# Reading a nanobody interface, change by change

The target is methylthioribose-1-phosphate isomerase/methylthioribulose-1-phosphate dehydratase from Nonomuraea, possibly just one domain of it.

Target sequence: MDAVLIGADRIAANGDTANKIGSYALALGAERAGVPFVVVAPESTIDPGTPTGGHIEIEDRGAGEIVSIRGVRVAPEGTDAINPAFDVTPRDLITAIVTESRVIRP

Starting nanobody (VHH): QVQLVESGGGLVQAGGSLRLSCAASGFTSSTDFIGWYRQAPGKEREFVAAISTFFELTYYADSVKGRFTISRDNAKNTVYLQMNSLKPEDTAVYYCAVATYRRGYYGEEYDYWGQGTQVTVSS

Predicted structure:
């Protein structure tokens, strides 16, 4: 009967939401359980310059992290730390986004 | 499938105005962006304006800011481009385009494009 409420580190222009690691799994669990999944965050968390959650992931990973040598993929020095600092939850798993100014339902 | 039909193009004198319309069949809340692009003869297609469907954010190329306004009528599944203070360099074929929502997608390509409408600005 309750809802799952999370914050956001960044919300893409299309509504995909980045938050702490574990957030995506929680959204999947809420969907399976039929429980609303609601993002509560300030309007300033919405990033008009980032079109989708995929763009957040590309920005976080950095350009050129995987290179090929003789057709074999290899990683640059220091790539052992290629882990996102956050999860991106797809918009279609989000019941509503609530800010100080509005409630947005997909 | 989403289908896009542009209208409102034509011939206009410099300083004049036109309003372009893009009517979408199958336009739904599952879209991310609806935008306008233009292509002059011998040039690459360039971004003009876009609106996000989820937050209704608007975006403009620097060359059109303050002169063009994009808007959306959700009840009619129609996006408009109001073009004021037109200049000869605005002459182009204007295309409506839609980017649909896909999880984890980071491509920059619009999925659907209209046939285009000619805008000609005479001096």
């Amino acid at each position: 009967m309750d809802a799952v409420l999370i914050g956001a580190d960044r919300i893409a222009a299309n509504g995909d939401t980045a938050n702490k690691i574990g957030s995506y799994a929680l959204a999947l669990g809420a969907e399976r359980a039929g429980v609303p999944f609601v993002v509560v965050a300030p309007e300033s968390t919405i990033d008009p310059g980032t079109p989708t959650g995929g763009h957040i992931e590309i920005e976080d990973r950095g350009a050129g992290e995987i290179v090929s040598i003789r057709g074999v993929r290899v990683a640059p020095e220091g790539t052992d730390a290629i882990n996102p600092a956050f999860d991106v939850t797809p918009r279609d798993l989000i019941t509503a986004i609530v800010t100080e100014s509005r409630v947005i339902r997909p | 499938q989403v289908q896009l039909v542009e209208s409102g193009g034509g011939l206009v004198q410099a300083g004049g105005s036109l309003r372009l319309s893009c009517a979408a069949s199958g336009f739904t809340s599952s879209t991310d962006f609806i935008g306008w692009y233009r292509q002059a003869p011998g040039k690459e297609r360039e971004f003009v304006a876009a609106i996000s469907t989820f937050f209704e954010l608007t975006y403009y190329a620097d060359s059109v800011k303050g002169r063009f306004t994009i808007s959306r009528d959700n009840a009619k599944n129609t996006v408009y481009l109001q073009m004021n203070s037109l200049k000869p360099e605005d002459t182009a074929v204007y295309y409506c385009a839609v980017a649909t929502y896909r999880r984890g997608y980071y491509g920059e390509e619009y999925d659907y494009w209209g046939q285009g409408t000619q805008v000609t600005v005479s001096s």

Numbering runs sequentially along each chain, not by an antibody scheme. The target's site combines strand residues (I11, G15, D16, I97), loops (A13, N14, I46, P48 to T52, R102 to P106) and the helical H55 and R91.

All structures here are predicted, and every binding outcome is computed from them rather than measured. Each variant is made from, and compared with, the incumbent, the best design so far. Changes always refer to the binder.

## T31→V + F33→G

Q: What does T31→V + F33→G do in CDR1?

A: The variant ranks far lower, and its placement is uncertain. In the incumbent, T31's backbone hydrogen-bonds to target R91, while F33 rests against target A13 and P51. Valine keeps that backbone but glycine removes the ring, making F33→G the likelier, though unproven, cause.

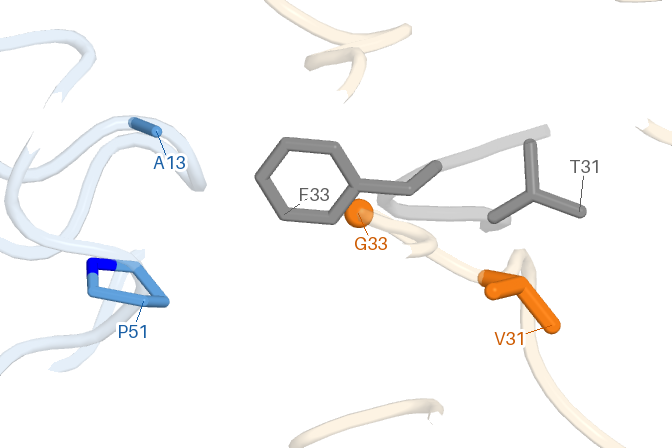
T31→V + F33→G near target A13 and P51, with old side chains gray, new ones orange and target residues blue. Here and below, any dashes link polar atoms that lie close in one sampled model; the text counts only contacts that most of the models share.

## Y59→F

Q: How does Y59→F in CDR2 fare?

A: Predicted affinity is much lower, with no reliable pose. Y59 lies against target P48 and hydrogen-bonds to its backbone. Phenylalanine lacks only the hydroxyl, which suggests that this bond helps anchor the loop.

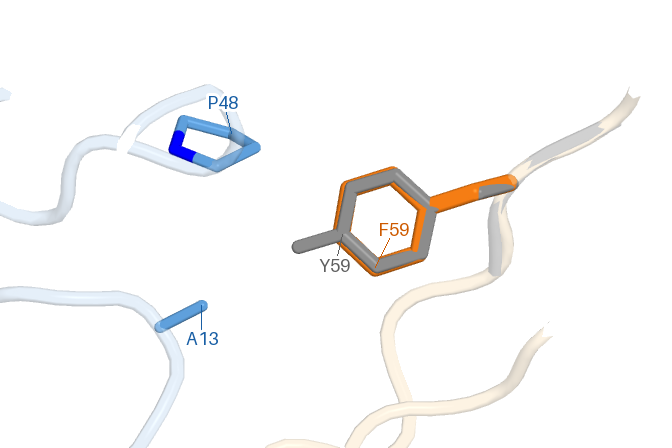
Y59→F, overlaid on the incumbent's pose, beside target A13 and P48.

## F55→R + L57→Y

Q: What follows from F55→R + L57→Y in CDR2?

A: This is expected to be a far weaker binder, and no pose is convincing. F55 covers target I11, A13, G15, I46 and I104, and L57 meets A13 and P48. That nonpolar surface may suit neither a charge nor a bulkier neighbor.

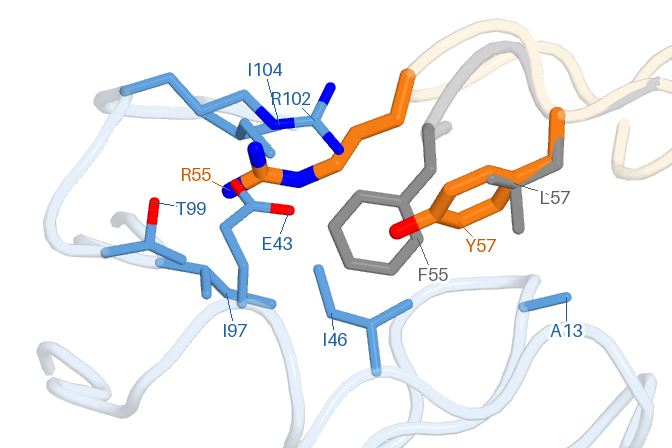
F55→R + L57→Y, overlaid on the incumbent's pose, near target A13, I46 and I104.

## T53→D + E108→H

Q: Where does T53→D + E108→H, in CDR2 and CDR3, rank?

A: Far lower, without a dependable pose. T53 has no lasting target contact and E108 only grazes target H55, so the contacts do not explain the drop.

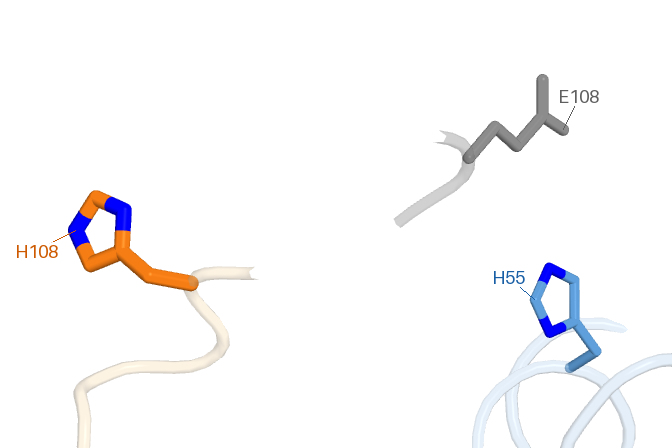
E108→H, overlaid on the incumbent's pose, beside target H55.

## F54→Y + F55→L

Q: How does CDR2 respond to F54→Y + F55→L?

A: Predicted affinity is higher, and this becomes the incumbent. Y54 keeps the ring's contacts with target N14, G15, R91, I97, I104 and P106, and adds R105. L55 gives up target I11, retains the rest of its patch and forms a backbone hydrogen bond to target R102.

Elsewhere, binder S52 gains a bond to target A13's backbone and L57 reaches target I46, while binder Y101 stops leaning on target D16. The smaller leucine may let the loop settle, but neither change is isolated.

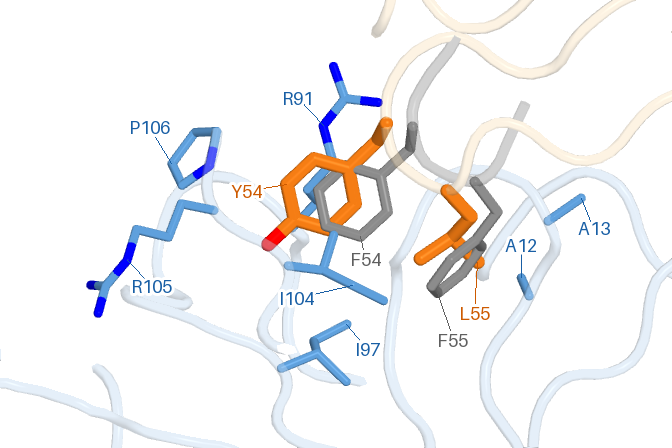
F54→Y + F55→L among target A13, R91, I97, I104, R105 and P106.

## L55→I + R103→H

Q: What comes of L55→I in CDR2 with R103→H in CDR3?

A: The variant ranks much lower and cannot be placed reliably. Isoleucine branches closer to the backbone and may fit L55's patch poorly. Histidine is shorter and mostly neutral, so it probably cannot keep R103's salt bridge to target D92. Either could matter.

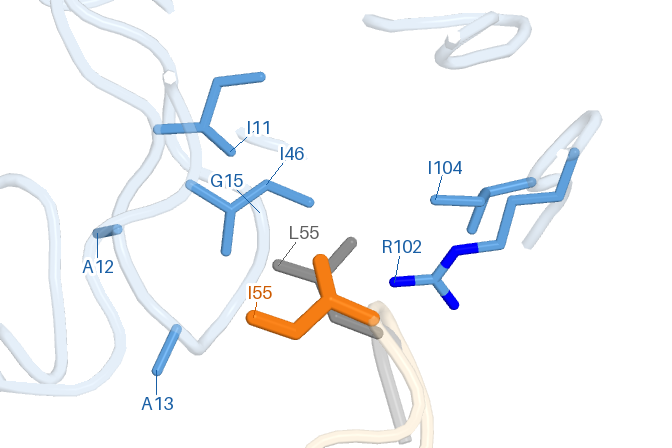
L55→I, overlaid on the incumbent's pose, near target A13, I46, R102 and I104.

## Y54→R + L55→F

Q: How does Y54→R + L55→F compare in CDR2?

A: A much weaker binder is expected, with its pose in doubt. F55 was accommodated in the starting design, so suspicion falls on R54, which replaces a broadly contacting ring with a positive charge near target R91.

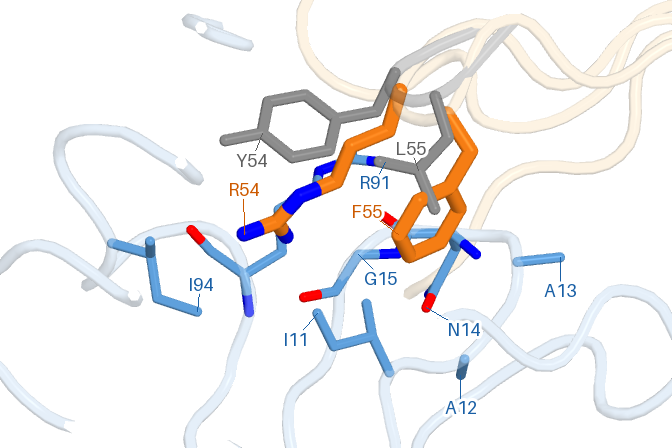
Y54→R + L55→F, overlaid on the incumbent's pose, near target A13, N14, G15 and R91.

## S30→P + Y54→F

Q: What about S30→P in CDR1 with Y54→F in CDR2?

A: Predicted affinity is far lower, and the pose is unresolved. S30 hydrogen-bonds to target R91, whereas proline has no hydroxyl and constrains the backbone. Since the starting design carried F54, proline seems the likelier problem.

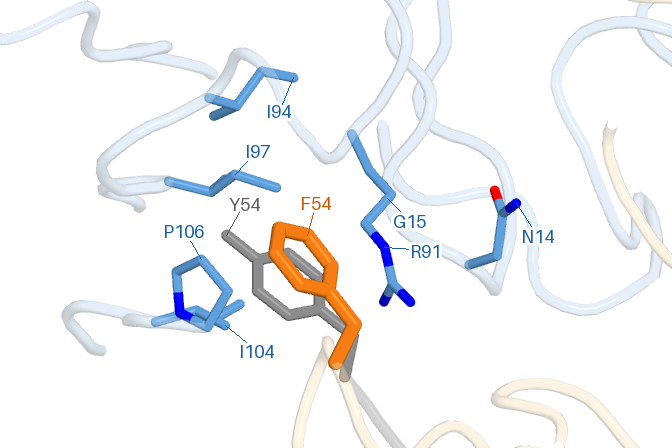
Y54→F among target N14, R91, I97, I104 and P106.

## Y59→I + G107→N

Q: Where does Y59→I in CDR2 with G107→N in CDR3 land?

A: It ranks far lower, with no trustworthy placement. Like phenylalanine earlier, isoleucine cannot make Y59's bond to the target P48 backbone. G107 only brushes target H55, though replacing it could also alter the loop's shape.

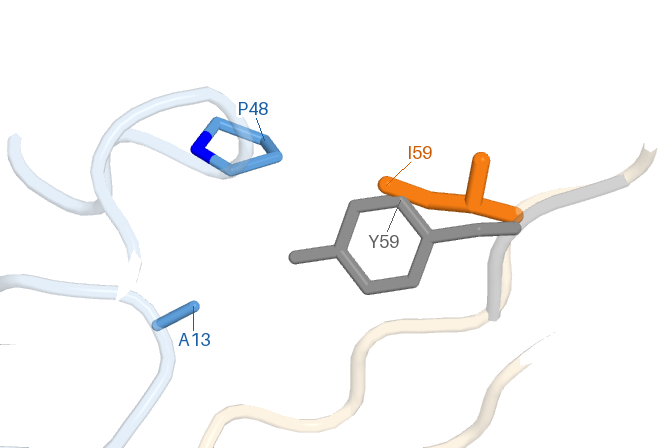
Y59→I, overlaid on the incumbent's pose, beside target A13 and P48.

## T31→I + R102→G

Q: What is the effect of T31→I in CDR1 with R102→G in CDR3?

A: The variant ranks higher and takes over as incumbent. I31 loses the backbone bond to target R91 and now scarcely meets it. Binder R102 had no stable contact, and G102 only skims target T52 and H55.

The pose shifts: binder Y105 now bonds to the backbones of target P48 and G49, and binder F33 reaches target N14. Binder Y101 loses target D92 and its bond to R91's backbone, and binder R103 leaves target P90. Glycine's flexibility may allow this rearrangement, though I31 could contribute.

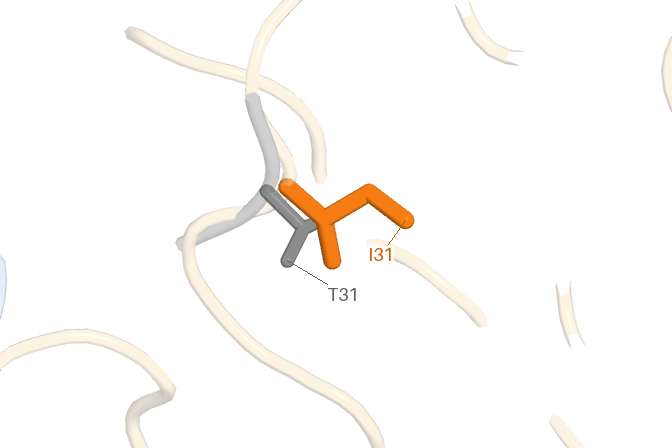
T31→I, with no target residue close enough to be drawn.

## Y101→Q + G104→F

Q: How does CDR3 take Y101→Q + G104→F?

A: Predicted affinity is much lower. Y101 touches and hydrogen-bonds to target D16, but Q101 holds no steady contact. F104 presses against target P51 and H55, which glycine only grazed. Binder S30's bond to target R91 and binder Y105's bonds to target P48 and G49 disappear. The new contacts apparently cannot offset these losses.

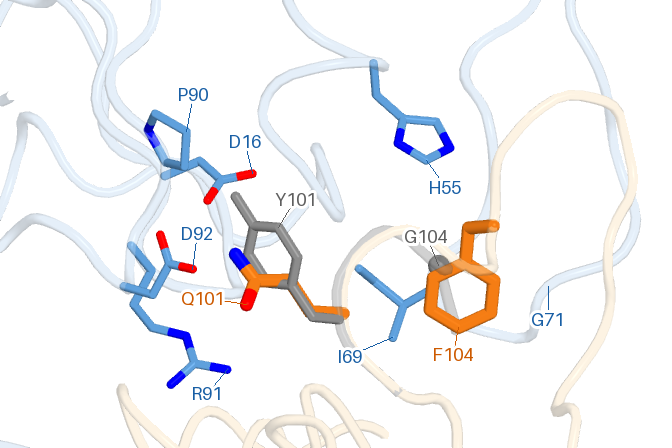
Y101→Q + G104→F near target D16, H55 and R91, with the old binder overlaid on the new pose.

## E109→D

Q: What happens with E109→D in CDR3?

A: It is expected to be a stronger binder and becomes the incumbent. E109 hydrogen-bonds to target H55, while the shorter D109 keeps the charge but has no persistent target contact. The bond appears dispensable, and the contacts leave the gain unexplained.

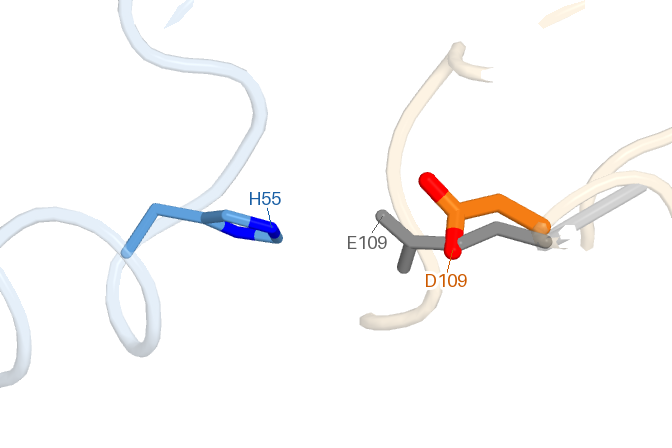
E109→D beside target H55.

## Y54→W + R103→Y

Q: How does Y54→W in CDR2 with R103→Y in CDR3 do?

A: It ranks much lower. W54 gains target I94 and a bond to target R105's backbone, but loses N14. Binder position 103, by now peripheral, only skims target T52 and H55 with either side chain. Tryptophan may be too bulky, although Y103 cannot be cleared.

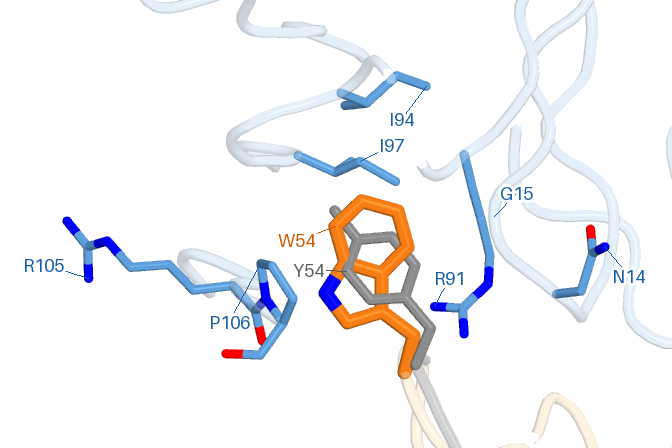
Y54→W among target N14, R91, I94, R105 and P106.

## D32→M

Q: What does D32→M in CDR1 bring?

A: Far lower predicted affinity, and no credible pose. D32 hydrogen-bonds to target N14 and forms a salt bridge with target R91. Uncharged methionine replaces neither, so this polar anchor looks important.

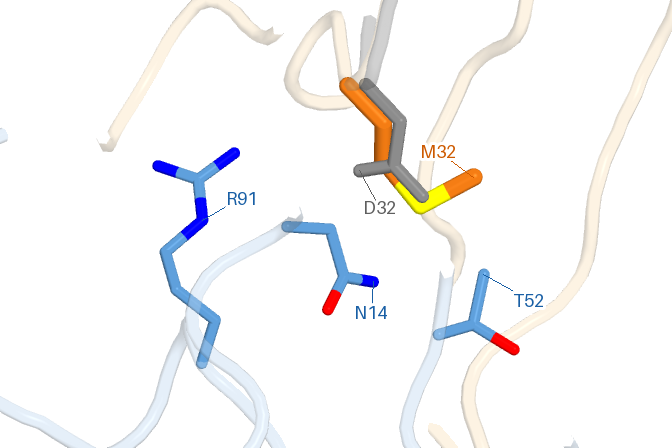
D32→M near target N14, T52 and R91.

## F33→Y + Y54→F

Q: Where does F33→Y in CDR1 with Y54→F in CDR2 stand?

A: It ranks about level, so the incumbent stays. Y33 keeps the ring's contacts and adds bonds to the backbones of target N14 and P51, while F54 loses target I104 and R105. The effects may cancel, or both may be small.

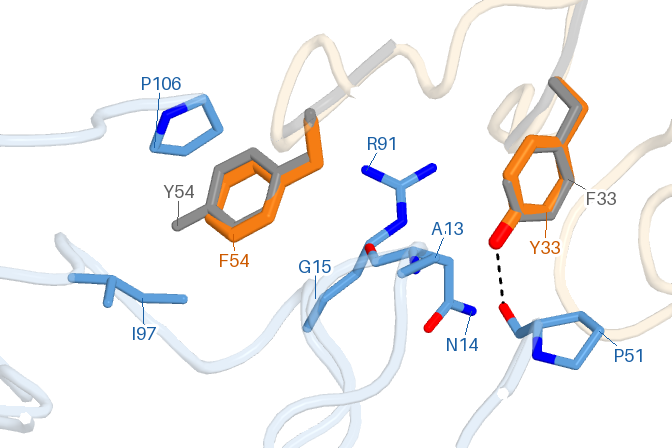
F33→Y + Y54→F near target A13, N14, P51, R91 and P106.

## L55→W + G102→Y

Q: What results from L55→W in CDR2 with G102→Y in CDR3?

A: A far weaker binder is predicted, in a different pose. W55 leaves target A13 and I46, loses the bond to target R102 and bonds to N14's backbone instead. It occupies much of binder Y54's former patch, including target R91, I97 and P106. Binder Y102 finds no lasting contact. Added bulk at either position may force the move.

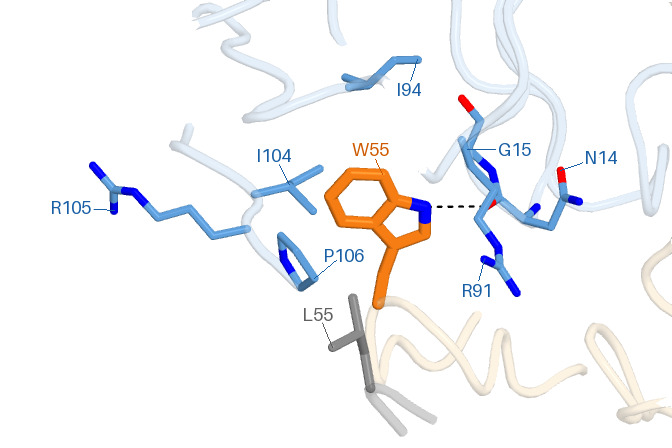
L55→W near target N14, R91, I104 and P106, with the old binder overlaid on the new pose.

## The resulting design

The best design carries T31→I + F54→Y + F55→L + R102→G + E109→D. It ranks far higher than the start, with a confidently predicted interface.

Its sequence: QVQLVESGGGLVQAGGSLRLSCAASGFTSSIDFIGWYRQAPGKEREFVAAISTYLELTYYADSVKGRFTISRDNAKNTVYLQMNSLKPEDTAVYYCAVATYGRGYYGEDYDYWGQGTQVTVSS

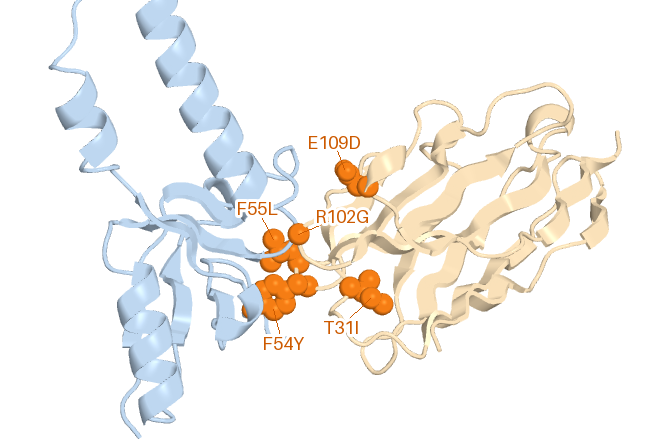
The whole final complex, target pale blue and binder pale orange, with side chains that differ from the start as orange spheres.

## What this target wants

The predictions favor a largely nonpolar CDR2 core: tyrosine, or perhaps phenylalanine, at binder 54 against target G15, I97 and P106, and leucines at 55 and 57 over target A13 and I46. A ring at binder 33 covers target P51.

They also favor polar anchors around that core. Single changes best support binder D32, paired with target N14 and R91, and binder Y59, bonded to target P48's backbone. Binder S30, Y101 and Y105 add bonds to target R91, D16 and the P48–G49 backbone, respectively. In CDR3, the favored design has glycine at 102 and aspartate at 109.

The predictions disfavor removing those anchors. Arginine or tryptophan at binder 54 or 55, and large rings at 102 or 104, also look worth avoiding, though each was tried only alongside another change.